A surface that mixes acidic side chains with exposed aromatic rings poses two problems at once: a binder must cover the rings while giving the nearby carboxylates either polar partners or access to water. The site examined here is such a surface, formed by helices and loops of a Rap1a immunity protein domain-containing protein from Sphingomonas sanxanigenens. The binder is a 115-residue nanobody (VHH). All structures and binding outcomes come from computational prediction, and none is measured.

Target sequence: MLPLGGGVLAQPKPARSFYASTVTASFLAGSCEGTKLDPLEADFCSGYIIGVYDALSLNGLICPSAASTTMQAVAIGRKEILDHPERWDRNPSVLVRDALKRAFPCR

Starting nanobody sequence: QVQLQESGGGLVQAGGSLRLSCAVSGILVRAAWMYWYRQAPGKQRELVAIITKLGRLYYADSAKGRFTISRDNTKNTVYLQMDNLKPEDTAVYYCNALARLREYWGQGTQVTVSS

Residues are numbered sequentially along each chain, without an antibody numbering scheme. In the starting model, W33 and Y35 of the binder's CDR1 lie against the target helix bearing S26, A29 and G30, and W33 also reaches target E33 and W88. CDR2 spans the target loops containing those two residues. In CDR3, L98 and L101 meet target F27, L101 extends to target L40, E41 and F44, and R100 pairs with target D38. Each variant makes one change to the incumbent, the best design up to that point, and is compared with it.

The binder carrying L54F, in CDR2, is predicted to underperform the incumbent, here the starting design. L54 rests against target E33, whereas the phenylalanine variant yields no reliable bound structure. A large, rigid ring may be hard to accommodate beside this acidic loop. Leucine is retained.

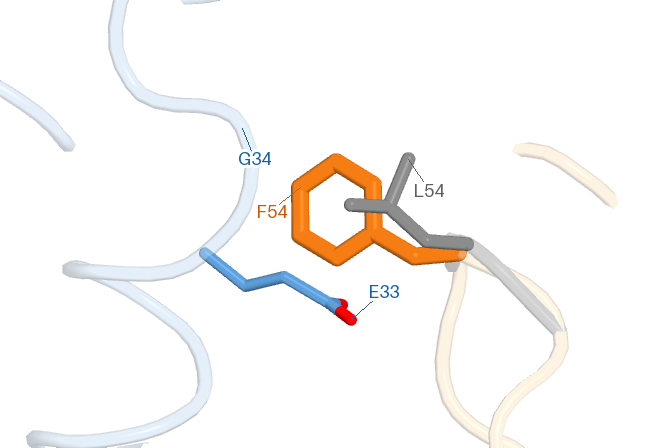
L54F, overlaid on the earlier pose near target E33 and G34, with the old side chain in gray, the new one in orange and target residues in blue. The close-ups each come from a single predicted structure, whose polar contacts are dashed; the discussion ignores those that don't recur across predictions.

With I50V, also in CDR2, the binder is expected to hold the target less firmly. I50 lies against the indole of target W88, and with valine the binder's placement becomes uncertain. Valine keeps the branching but is one carbon shorter, which suggests that the contact needs the full reach of isoleucine. The change is dropped.

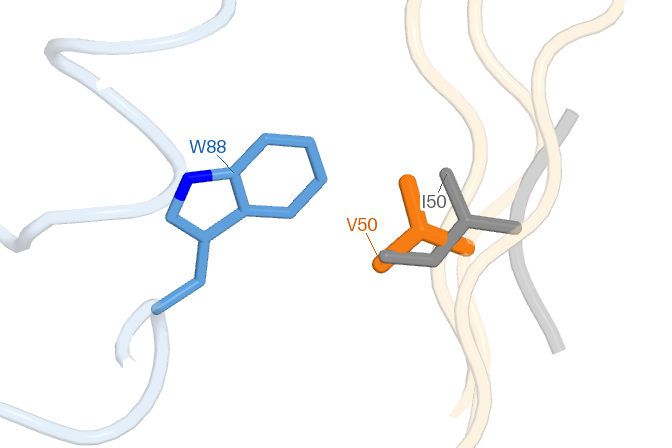
I50V beside target W88.

The Y35W variant, altered in CDR1, is predicted to bind about as well as the incumbent. Y35 touches target S26, while tryptophan makes no consistent contact. Binder W33 picks up S26, binder T52 settles against target E33, and binder K53 loses its hydrogen bond to the backbone of target G30. These shifts may roughly cancel, and tyrosine stays.

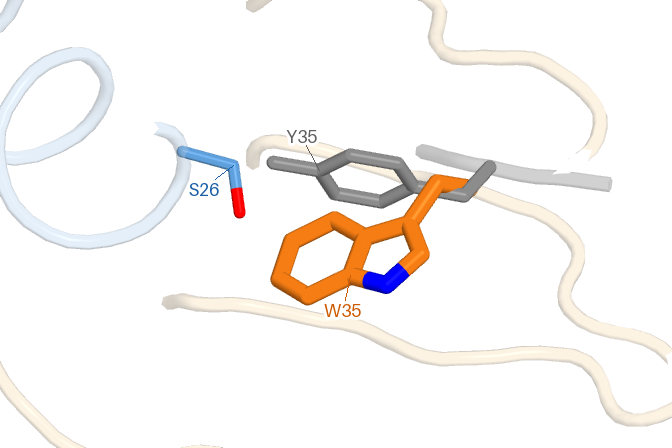
Y35W near target S26.

The predicted effect of E103H, in CDR3, on affinity is beneficial. The glutamate has no stable partner on the target, whereas histidine packs against target F27, and binder Y35 gains a hydrogen bond to target S26. An imidazole ring suits an exposed phenyl group better than a carboxylate does, and removing a negative charge may also help against an acidic surface. E103H is carried forward.

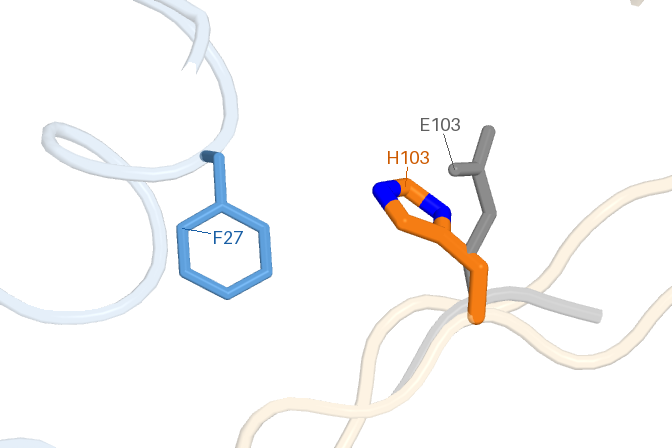
E103H beside target F27.

The binder carrying L54E, in CDR2, outperforms this new incumbent in the prediction. Like leucine, glutamate lies against target E33 and hydrogen-bonds to it through the backbone, but it also brings two negative charges close together. The contacts therefore do not explain the gain. Together with L54F, the result may mean that this position suits a flexible, well-hydrated side chain better than a hydrophobic one. L54E is kept alongside E103H.

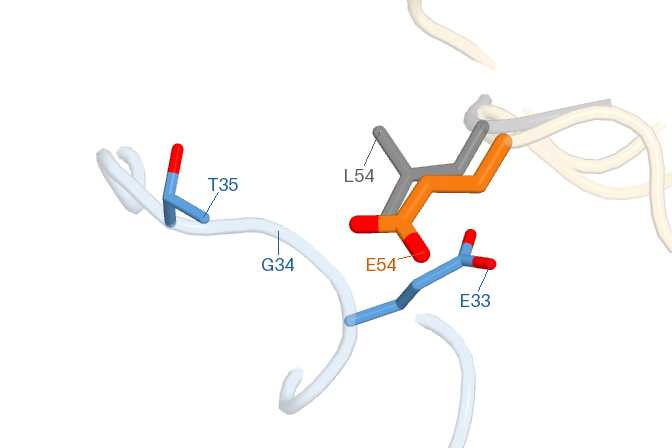
L54E with target E33, G34 and T35.

With K53R, in CDR2, the binder is predicted to hold the target far less firmly. K53 hydrogen-bonds to the backbone of target G30 and E33, lies along E33 and forms a salt bridge with target E41. Arginine preserves the charge, yet the variant has no dependable pose. Its broader guanidinium group may fit poorly in this version of the loop, although that is uncertain without a reliable structure. Lysine remains.

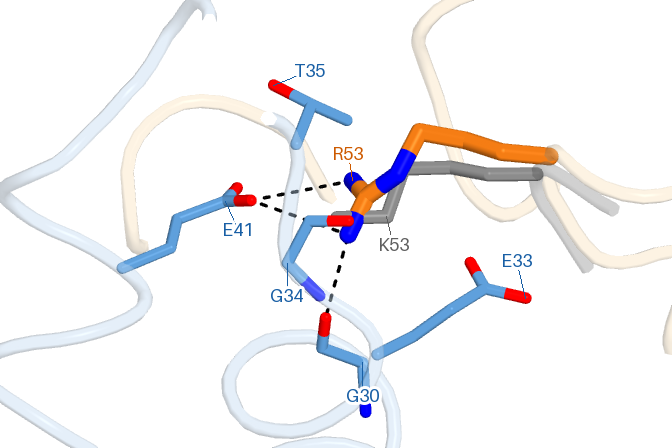
K53R among target G30, E33, G34, T35 and E41.

The T52Y variant, at the neighbouring CDR2 position, is expected to bind much less avidly than the incumbent. T52 hydrogen-bonds to target E33 and touches target W88, while the tyrosine variant cannot be placed with confidence. Tyrosine also has a hydroxyl, but carries it at the far end of a ring that probably crowds the space between these target residues. It is not adopted.

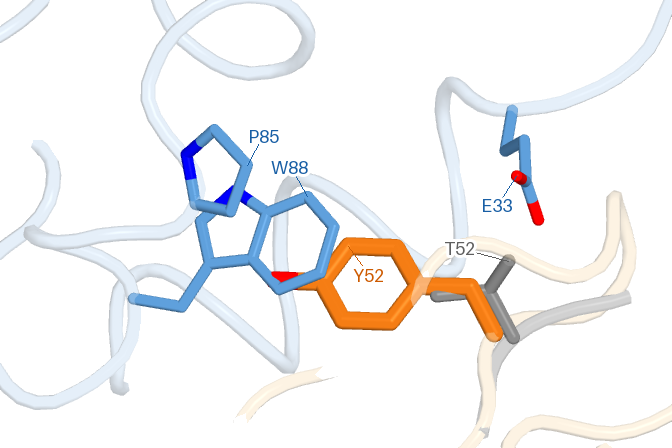
T52Y, overlaid on the earlier pose near target E33, P85 and W88.

The computed effect of R56V, in CDR2, on affinity is strongly detrimental. R56 reaches the backbone of target L82, at the end of a helix, and forms a hydrogen bond there. With valine, no convincing complex emerges. A short hydrocarbon side chain can neither make that bond nor complement the surrounding negative charge, and either loss could account for the result. Arginine is retained.

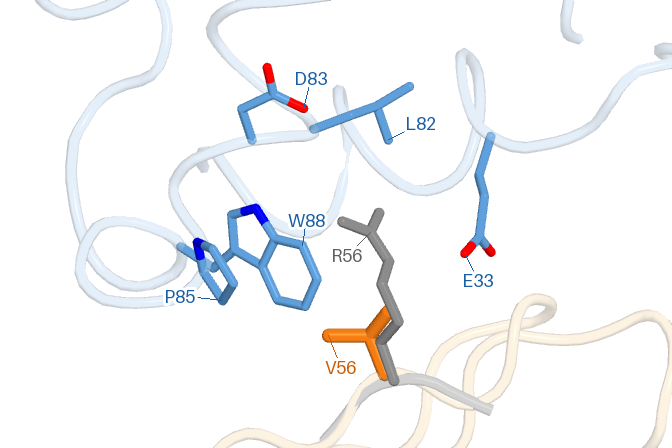
R56V, overlaid on the earlier pose near target E33, L82, D83, P85 and W88.

The binder carrying K53P, in CDR2, is predicted to fall far short of the incumbent. The lysine's bonds to target G30, E33 and E41 give way to an unresolved binding mode. Proline removes both the positive charge and the backbone NH, and it restricts the loop's conformation, so several causes are plausible. The incumbent is unchanged.

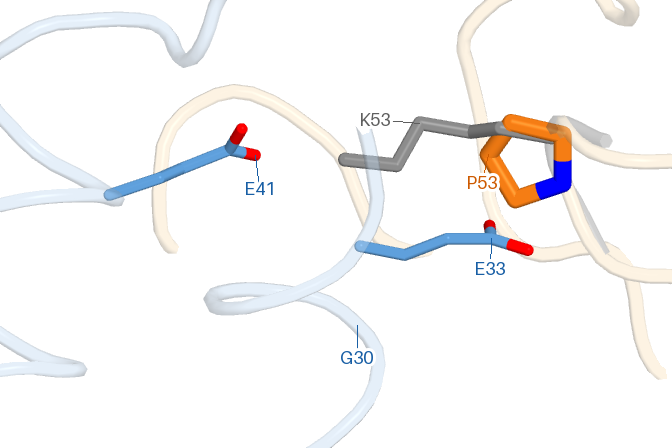
K53P, overlaid on the earlier pose near target G30, E33 and E41.

With T52S, in CDR2, the modelled binder holds the target more firmly. Serine keeps both the hydrogen bond to target E33 and the contact with target W88. Elsewhere, binder R56 gains a salt bridge with target D83 and binder Y58 comes against target D89, while binder K53 gives up its bond to target G30. Removing a methyl group may let CDR2 settle differently without sacrificing the hydroxyl, a reading consistent with the poor result for tyrosine. T52S joins L54E and E103H.

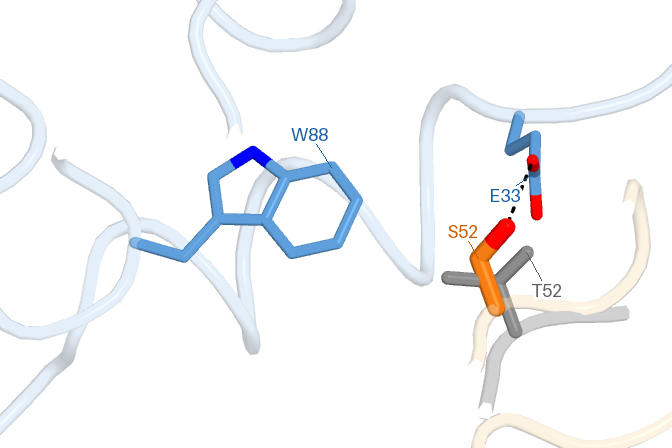
T52S with target E33 and W88.

On this serine-containing background, the K53R variant is expected to bind about as well as the incumbent. The lysine here contacts only target E33. Arginine keeps those contacts and adds a hydrogen bond to the backbone of target G30 and salt bridges with target E33 and E41, without a net predicted benefit. This variant differs from the earlier K53R variant only at position 52, so serine appears to let the loop accommodate arginine. Lysine is kept.

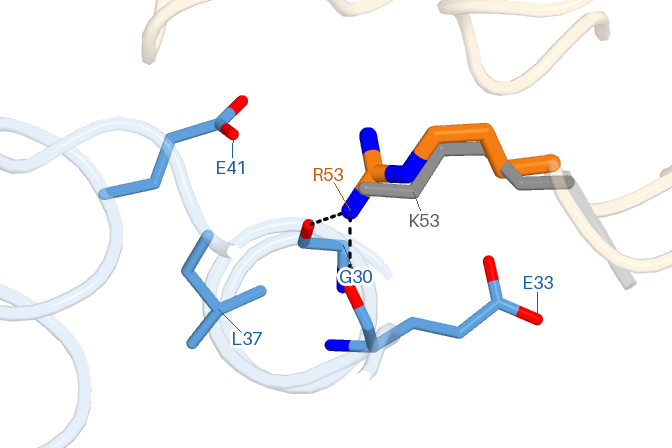
K53R with target G30, E33, L37 and E41.

The expected effect of Y58P, in CDR2, on affinity is severely detrimental. Y58 lies across target E86, W88 and D89 and hydrogen-bonds to D89, whereas the proline variant has no trustworthy pose. Proline offers neither the broad ring nor the hydroxyl that suit this partly aromatic, partly acidic loop, and it may also distort the binder's backbone. Tyrosine stays.

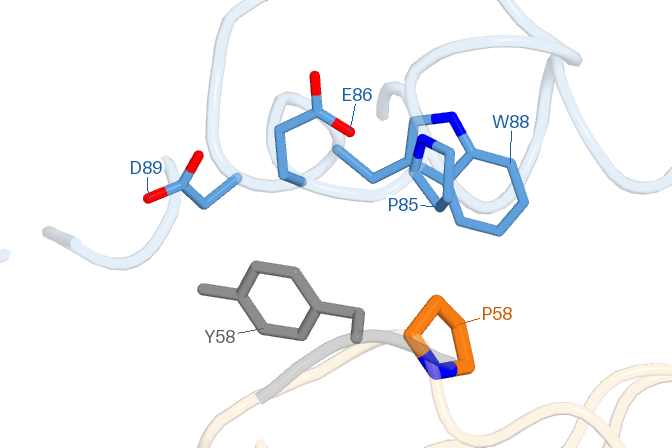
Y58P near target P85, E86, W88 and D89.

The binder carrying L57G, in CDR2, is predicted to underperform the incumbent by a wide margin. L57 only grazes target P85 and W88, yet with glycine the complex is no longer well defined. Such marginal contacts hardly explain the loss. Glycine may instead loosen the segment that positions binder R56 and Y58. The change is discarded.

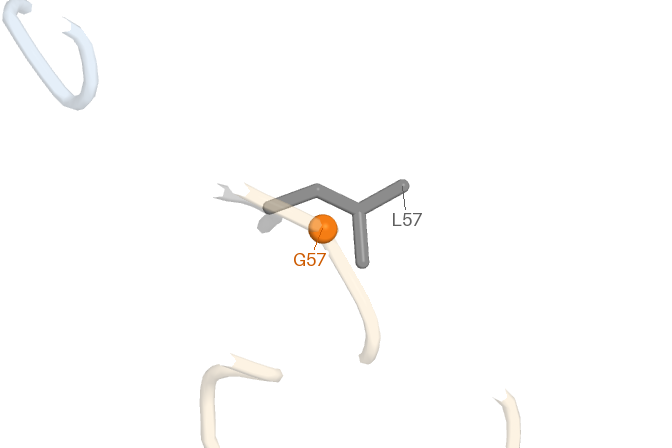
L57G, overlaid on the earlier pose, with no target residue close enough to be drawn.

With A99F, in CDR3, the binder is expected to hold the target more firmly. Alanine and phenylalanine alike only brush target E41, but the adjacent binder R100 gains contact with target L40. The benefit may be indirect, with the larger side chain adjusting or steadying CDR3. A99F is added to the incumbent.

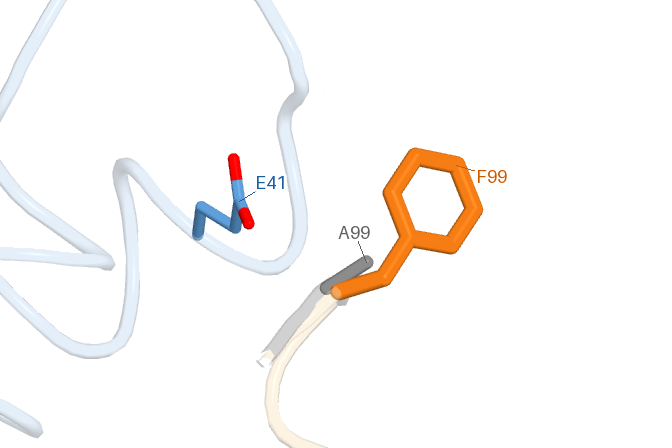
A99F near target E41.

The S52T variant, which restores the original CDR2 residue, is predicted to bind less avidly than the incumbent. Threonine makes the same contacts as serine with target E33 and W88, and binder K53 even regains its hydrogen bond to target G30. The contacts do not account for the decline, but it agrees with the earlier comparison: serine is favored with or without A99F, and it is retained.

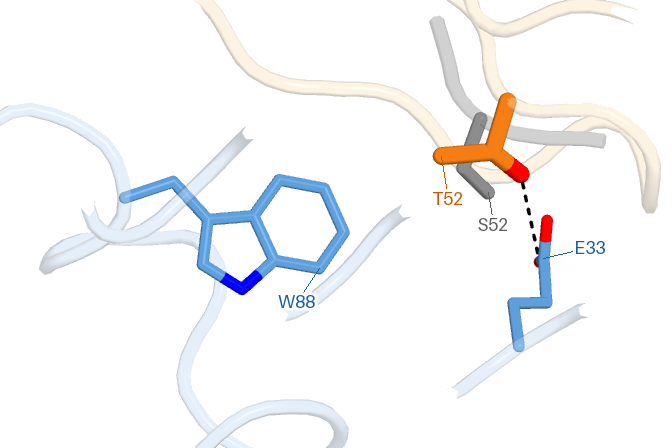
S52T with target E33 and W88.

With both S52 and F99 present, no effect on affinity is expected from K53R. The lysine in this incumbent contacts target E33 and forms a salt bridge with target E41. Arginine does the same, adding a salt bridge with E33 and a hydrogen bond to the backbone of target G30. The extra polar contacts again bring no predicted advantage, perhaps because they are offset by the cost of desolvating and ordering the side chain. Lysine remains.

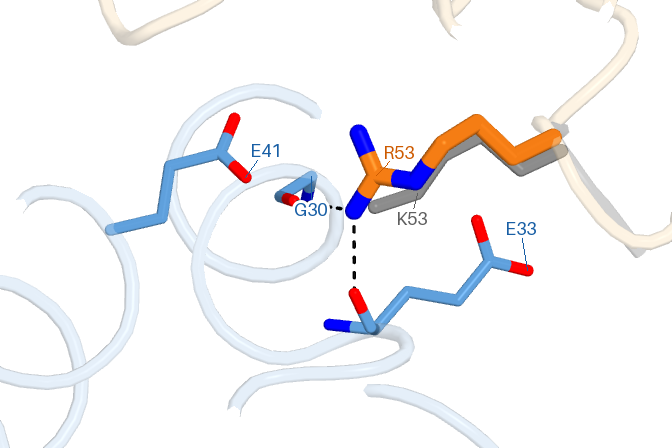
K53R with target G30, E33 and E41.

The best design overall is T52S/L54E/A99F/E103H. Its interface is modelled with confidence, and it is predicted to bind far better than the starting nanobody.

Final nanobody sequence: QVQLQESGGGLVQAGGSLRLSCAVSGILVRAAWMYWYRQAPGKQRELVAIISKEGRLYYADSAKGRFTISRDNTKNTVYLQMDNLKPEDTAVYYCNALFRLRHYWGQGTQVTVSS

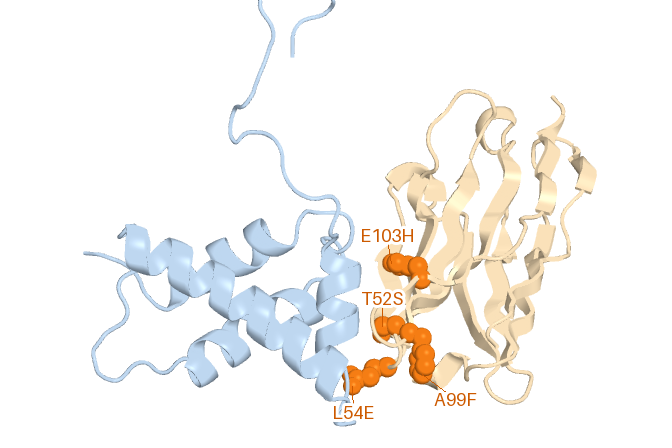
The whole final complex, with the target in pale blue, the binder in pale orange and the side chains that differ from the start as orange spheres.

Against this target, the predictions favor a closely fitted CDR2 spanning target E33 and W88. Binder position 52 does best with a small hydroxyl side chain, serine, and position 53 with a long cation that can reach target E41. Lysine serves there, and arginine matches it only alongside S52. Position 54 prefers glutamate to leucine despite the neighbouring charge. Around target W88, the favored residues are isoleucine at 50, arginine at 56 for target L82 and D83, and tyrosine at 58 for target D89, with leucine at 57 as probable support.

In CDR3, the predictions favor histidine at 103 against target F27 and phenylalanine at 99, whose role appears indirect. Binder W33, L98, R100 and L101 also carry the modelled interface, supplying hydrophobic cover and a salt bridge to target D38, but their alternatives are untested. Tryptophan offers no gain over tyrosine at 35. The changes to avoid, on these predictions, are bulky rings at 52 or 54, proline at 53 or 58, glycine at 57, and shortening to valine at 50 or 56.